Target, a bacterial thioredoxin-dependent peroxiredoxin: MPLKPGDPAPDFSLPDGNGNPVNLKDFRGKWVVLYFYPRDNTPGCTTEACGFRDAYADYEASDVVVLGVSTDDAKSHTKFTTKYNLPFPLLTDADGAVSTAYESYGLKKFMGKEYMGISRNTFLIDPDGKIAKVYLKVKPDNHAAQILEDLAALRA

Starting binder, a nanobody (VHH): QVQLQESGGGLVQPGGSLRLSCAASGSSFIIALAGWYRQDPGKGRELVALINYRGETSYAGSVKGRFTISRDNAKNTVYLEMSSLKPEDTAVYYCNAYALFRSGRVKAFWGQGTQVTVSS

Residues are numbered sequentially along each chain, not by an antibody scheme. All structures and effects described here are predicted, and none rests on measurement.

The site combines the target's N-terminus, a helix bearing Ala97, Thr100 and Ala101, strands bearing Tyr105, Leu107 and Met116, and nearby loops. The nanobody starts with CDR1 and CDR3 against the helix, CDR2 reaching from the N-terminus to the strands, and its framework residues Leu47 and Gly61 also on the strands. Each variant is built on the current lead, the best design so far.

Q: Binder Ser58 in CDR2 rests on target Leu107, and binder Lys107 in CDR3 grazes target Ala97. What do S58R and K107Y do together?

A: Predicted binding is greatly reduced, and the starting design stays. No reliable pose emerges. The larger arginine may crowd target Leu107, but either change could be responsible.

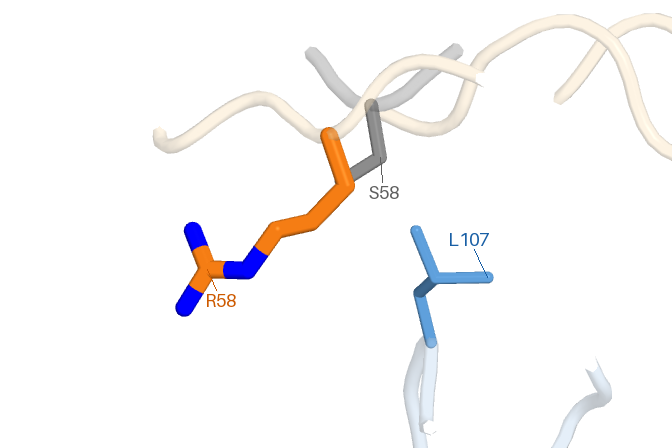
S58R beside target Leu107, with the old side chain in gray, the new one in orange and the target in blue. Here and below, any dashes link polar atoms that lie close in one sampled model; a bond that most other predictions lack is treated as absent in the text.

Q: Binder Tyr53 in CDR2 lies against target Met1 and Pro2. How does Y53K fare?

A: It is predicted to be beneficial and becomes the current lead. Lys53 only brushes target Met1 and Glu103, while binder Arg54 gains contact with target Pro2. A positive charge near the glutamate may help, as may extra room for the neighboring arginine.

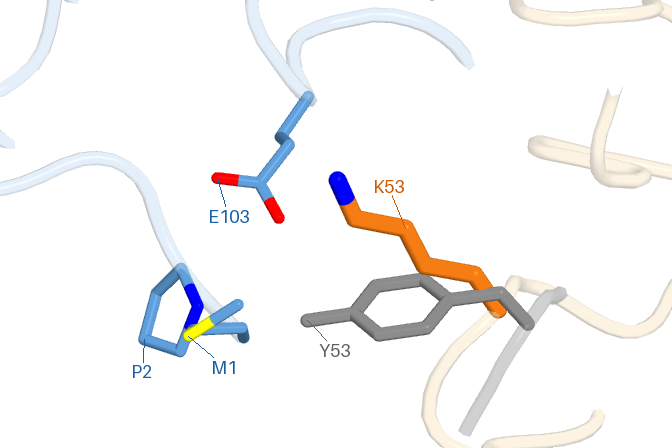
Y53K with target Met1, Pro2 and Glu103.

Q: In CDR3, binder Tyr98 hydrogen-bonds to the backbone of target Asp95 and sits against target Ala97, Thr100 and Tyr105. Binder Arg105 forms a salt bridge with target Asp11. What follows from Y98K with R105Y?

A: The pair is predicted to be strongly deleterious and is dropped. The binder cannot be placed with confidence. Loss of the ring's packing or of the salt bridge could explain this.

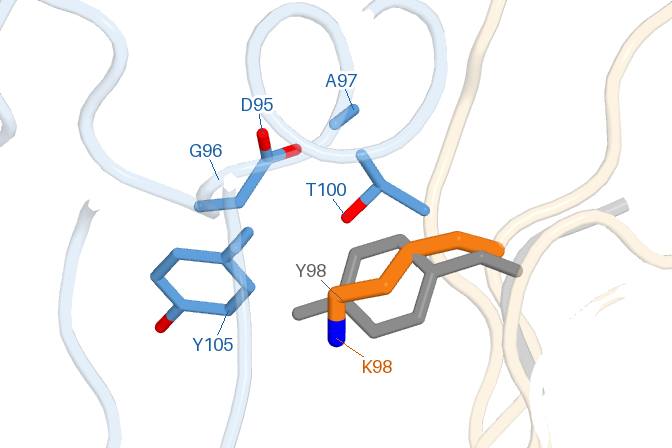
Y98K among target Asp95, Gly96, Ala97, Thr100 and Tyr105.

Q: Binder Arg54 touches target Pro2 and forms a salt bridge with target Glu103, while binder Ala108 in CDR3 just reaches target Asp95. What is the effect of R54Y with A108S?

A: Predicted binding is improved, and both changes enter the current lead. Tyr54 lies against target Met1, Pro2 and Glu103, hydrogen-bonding to Glu103 and the Met1 backbone. Ser108 still only skims Asp95. The tyrosine probably contributes more, its ring and hydrogen bonds outweighing an exposed salt bridge, though neither change is tested alone.

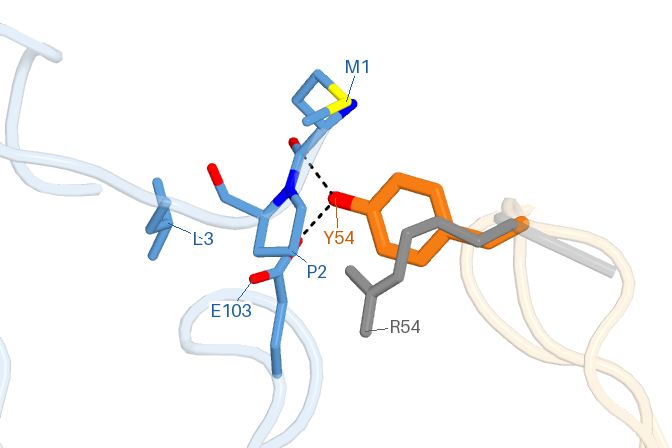
R54Y with target Met1, Pro2, Leu3 and Glu103.

Q: Binder Leu33 in CDR1 leans on target Thr100, and binder Tyr59 in CDR2 makes a backbone hydrogen bond to target Lys109. What happens with L33Y and Y59H?

A: Predicted binding is sharply reduced, so neither is kept. There is no dependable pose to inspect. Tyrosine may be too bulky for the leucine's place, although a cost from His59 cannot be excluded.

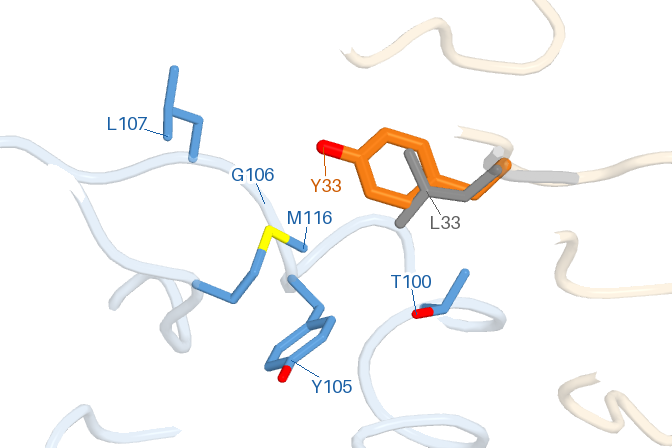
L33Y near target Thr100, Tyr105, Gly106, Leu107 and Met116.

Q: Binder Tyr98 retains its contacts around the helix, and binder Arg105 now lies against target Asp11 and Phe12 as well as making its salt bridge. How do Y98K and R105Y fare in this background?

A: They are again predicted to be strongly deleterious and are discarded. Lys98 keeps the hydrogen bond to target Asp95 and touches target Gly96, Ala97, Thr100 and Tyr105, while binder Tyr105 hardly reaches Asp11. Binder Leu50 loses contact with target Gly106, binder Val106 loses target Thr100, and binder Lys64 approaches the like-charged target Lys109. A flexible lysine may reach the same partners as the ring without seating the binder as well.

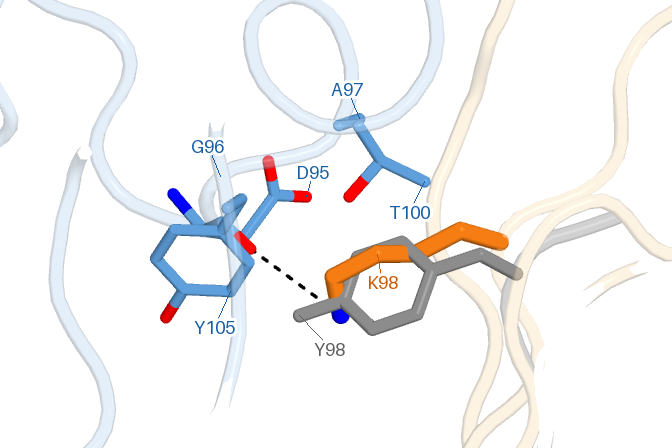
Y98K with target Asp95, Gly96, Ala97, Thr100 and Tyr105.

Q: Binder Tyr59 has its backbone hydrogen bond to target Lys109, and binder Tyr98 spans target Asp95, Ala97, Thr100 and Tyr105. What do Y59V and Y98V do?

A: Predicted binding is greatly reduced, and the current lead stands. Val98 keeps only Ala97 and Thr100. Val59 loses the backbone bond and grazes target Leu107 and Glu114, and binder Arg105 parts from target Asp11 and Phe12. Valine seems too short to replace Tyr98, though both changes may contribute.

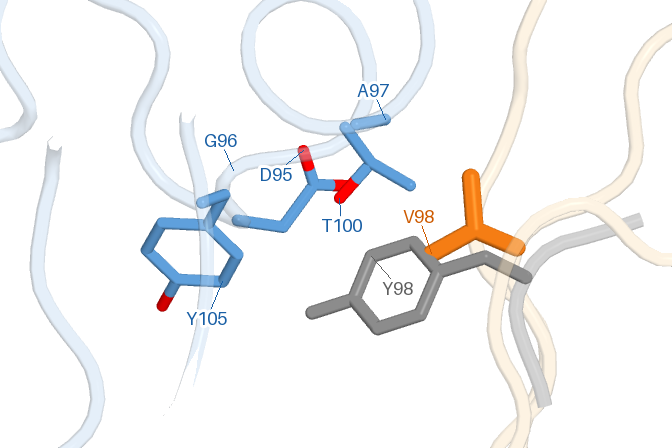
Y98V with target Asp95, Gly96, Ala97, Thr100 and Tyr105.

Q: What if the same two tyrosines, hydrogen-bonded to target Lys109 and Asp95 respectively, undergo Y59M and Y98D?

A: This variant is predicted to be highly deleterious and is set aside, with no trustworthy pose. Aspartate would remove the ring and bring a negative charge near target Asp95, a plausible penalty that cannot be separated from the effect of Met59.

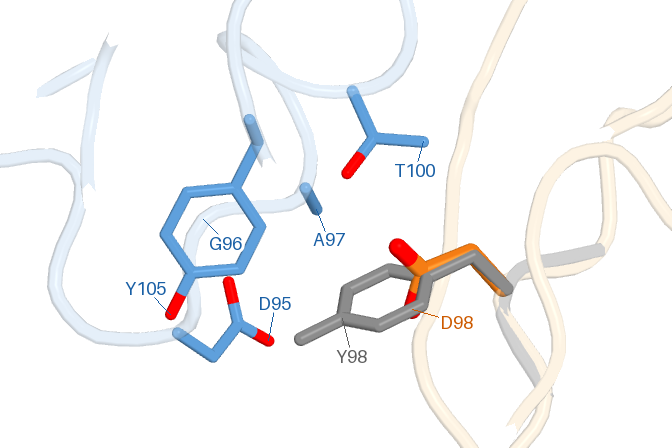
Y98D, laid onto the earlier design's pose, with target Asp95, Gly96, Ala97, Thr100 and Tyr105.

Q: Binder Gly104 in CDR3 lightly touches target Pro10, Asp11 and Ala101. What does G104R do?

A: Predicted binding is essentially unchanged, and the current lead keeps glycine. Arg104 reaches target Pro8, but this contact apparently adds little, perhaps because holding a long, flexible side chain still has its own cost.

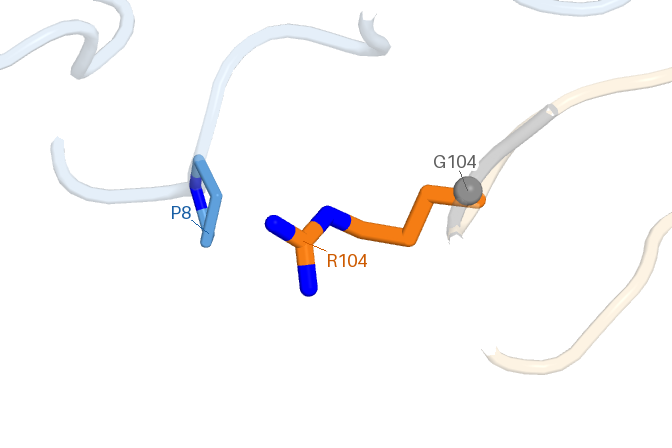
G104R beside target Pro8.

Q: Binder Tyr98 bonds to the target's Asp95 backbone and covers its Ala97, Thr100 and Tyr105. What is the effect of Y98G alone?

A: Predicted binding is severely reduced, and the change is rejected. No convincing pose is found. This variant isolates position 98 and suggests that its side chain anchors the interface, since glycine offers neither the ring nor the hydroxyl and may also loosen the backbone.

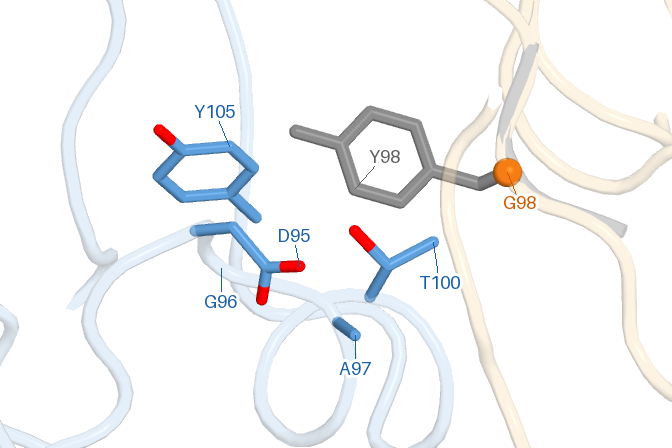
Y98G, laid onto the earlier design's pose, with target Asp95, Gly96, Ala97, Thr100 and Tyr105.

Q: Binder Phe101 in CDR3 has no lasting target contact, while binder Arg105 rests on target Asp11 and Phe12 and pairs with the aspartate's charge. How do F101G and R105Y fare?

A: Together they are predicted to be beneficial, and both join the current lead. Binder Tyr105 lies against Asp11 and Phe12 without a salt bridge, Gly101 makes no steady contact, and binder Val106 loses target Thr100. The ring may suit this loop, or glycine may let CDR3 settle differently. The result also suggests that Y98K was the main liability when paired with R105Y.

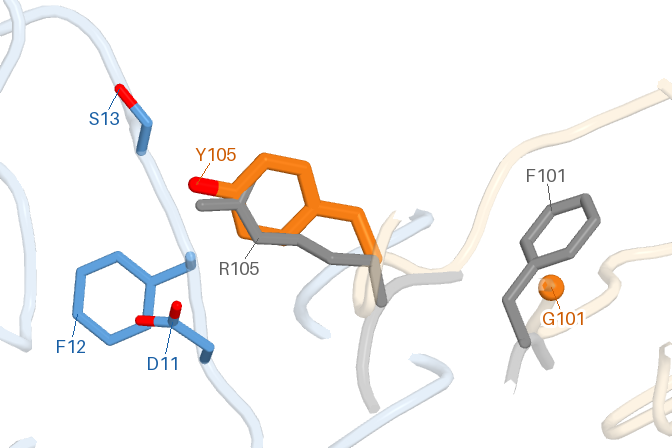
R105Y and F101G with target Asp11, Phe12 and Ser13.

Q: Binder Tyr98 still engages target Asp95, Ala97, Thr100 and Tyr105, and binder Lys107 skims target Ala97. What comes of Y98K with K107S?

A: Predicted binding is greatly reduced, and neither change is retained. Lys98 preserves the hydrogen bond and the packing partners, adding target Gly96, and Ser107 still skims Ala97. Binder Tyr54 loses its packing against target Glu103. These contacts hardly explain so large a drop, but a rigid, flat ring may fit in a way that a charged chain cannot.

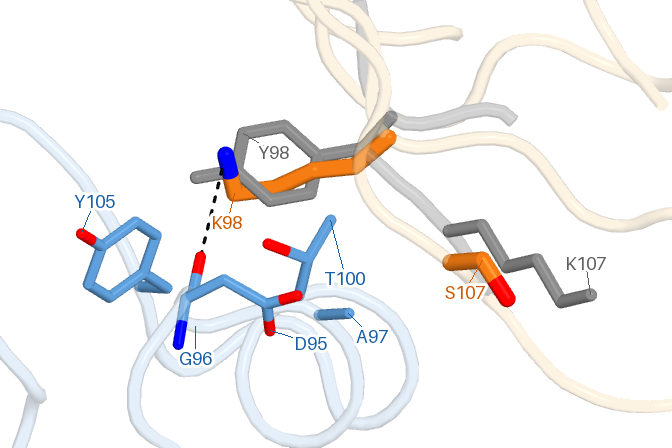
Y98K and K107S with target Asp95, Gly96, Ala97, Thr100 and Tyr105.

Q: Binder Val106 in CDR3 sits against target Ala97 and Ala101. What does V106A do?

A: It is predicted to be deleterious, so valine stays. Ala106 reaches only Ala97, and although binder Leu100 picks up target Ala101, this does not compensate. Valine's branched side chain probably covers the two helical alanines better than a lone methyl group.

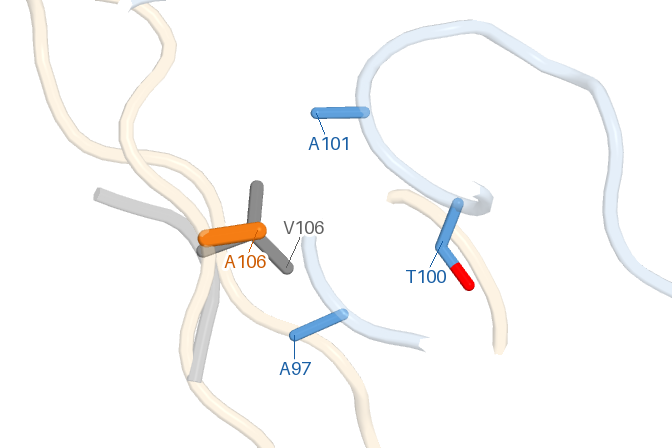
V106A with target Ala97, Thr100 and Ala101.

Q: Binder Leu100 in CDR3, which touched target Met1 at the start, has no consistent partner in the current lead. How does L100M fare?

A: The change is predicted to be neutral and is not carried forward. Met100 meets target Ala101, and binder Ser103 gains a backbone-to-backbone hydrogen bond with target Asp11. The contacts do not reveal why these additions bring no benefit.

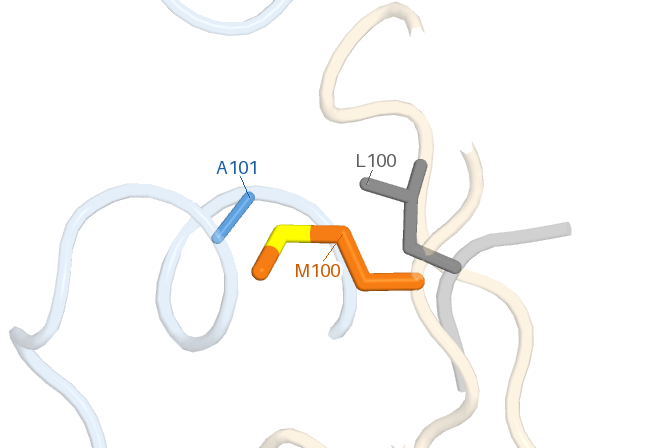
L100M beside target Ala101.

Q: Binder Leu33 contacts target Thr100, and binder Ser58 contacts target Leu107. What happens with L33Y and S58W?

A: Predicted binding is strongly reduced, no reliable pose is obtained, and the current lead remains. Every variant that enlarges either residue fares similarly, which suggests limited room, though neither position is changed alone.

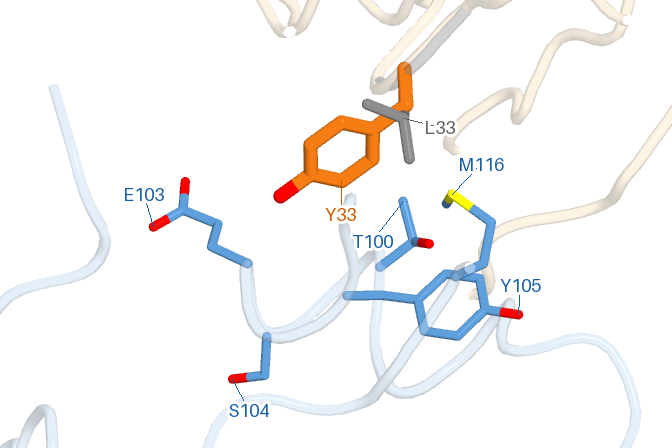
L33Y, laid onto the earlier design's pose, with target Thr100, Glu103, Ser104, Tyr105 and Met116.

Q: Binder Tyr105 lies against target Asp11 and Phe12. What is the effect of Y105N?

A: Predicted binding is reduced, and tyrosine is kept. Asn105 holds no steady target contact, although binder Val106 regains target Thr100. Arginine and tyrosine can both lie along this loop, so asparagine probably lacks the necessary reach and surface.

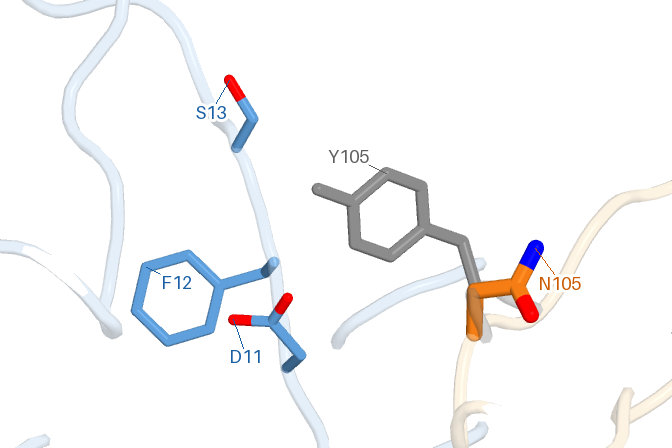
Y105N with target Asp11, Phe12 and Ser13.

Q: Binder Gly104 now has no persistent target contact, and binder Val106 covers target Ala97 and Ala101. What do G104R and V106A do together?

A: The combination is predicted to be deleterious and is not adopted. Arg104 merely brushes target Pro8, Pro10 and Ala101, and Ala106 keeps only Ala97. Given how each change behaves alone, the loss of valine is the likelier cause.

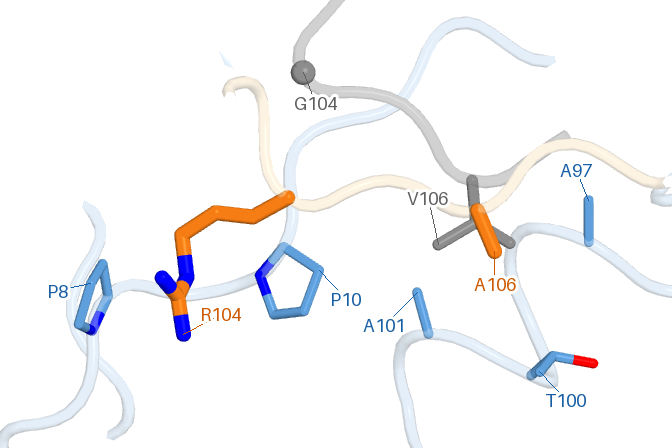
V106A and G104R with target Pro8, Pro10, Ala97, Thr100 and Ala101.

The best design overall carries Y53K, R54Y, F101G, R105Y and A108S. Its predicted binding is greatly improved over the start, and its interface is modelled with confidence.

Final binder: QVQLQESGGGLVQPGGSLRLSCAASGSSFIIALAGWYRQDPGKGRELVALINKYGETSYAGSVKGRFTISRDNAKNTVYLEMSSLKPEDTAVYYCNAYALGRSGYVKSFWGQGTQVTVSS

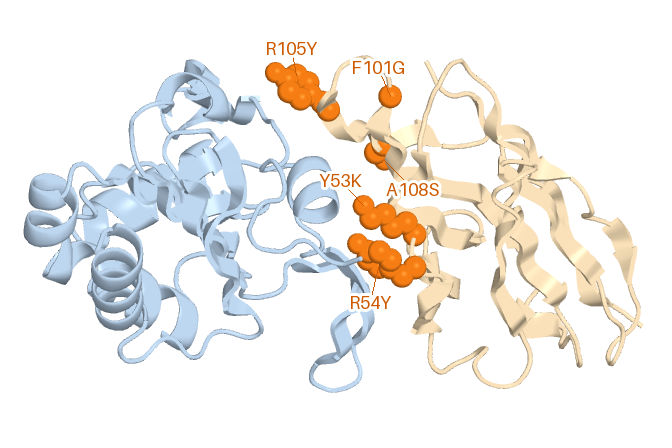
The whole final complex, with the target in pale blue, the binder in pale orange and side chains that differ from the start as orange spheres.

Above all, the predictions favor tyrosine at binder position 98, hydrogen-bonded to the target's Asp95 backbone and set against its Ala97, Thr100 and Tyr105. Binder Leu33 and Val106 add medium-sized aliphatic side chains along the same helix. Near the target's N-terminus, the favored pair is binder Tyr54, which both packs and hydrogen-bonds, and Lys53, which forms a salt bridge with target Glu103 in the final model. Target Asp11 and Phe12 suit a large side chain at binder position 105, best of all tyrosine accompanied by Gly101.

On the strands, binder Leu47 and Leu50 cover target Leu107 and Met116, and the backbone of binder Gly61 bonds to target Glu114, though no variant tests these three. The predictions argue against replacing binder Tyr98 with small or charged residues, against shortening binder residues 105 and 106, and, less certainly, against adding bulk at binder positions 33 and 58.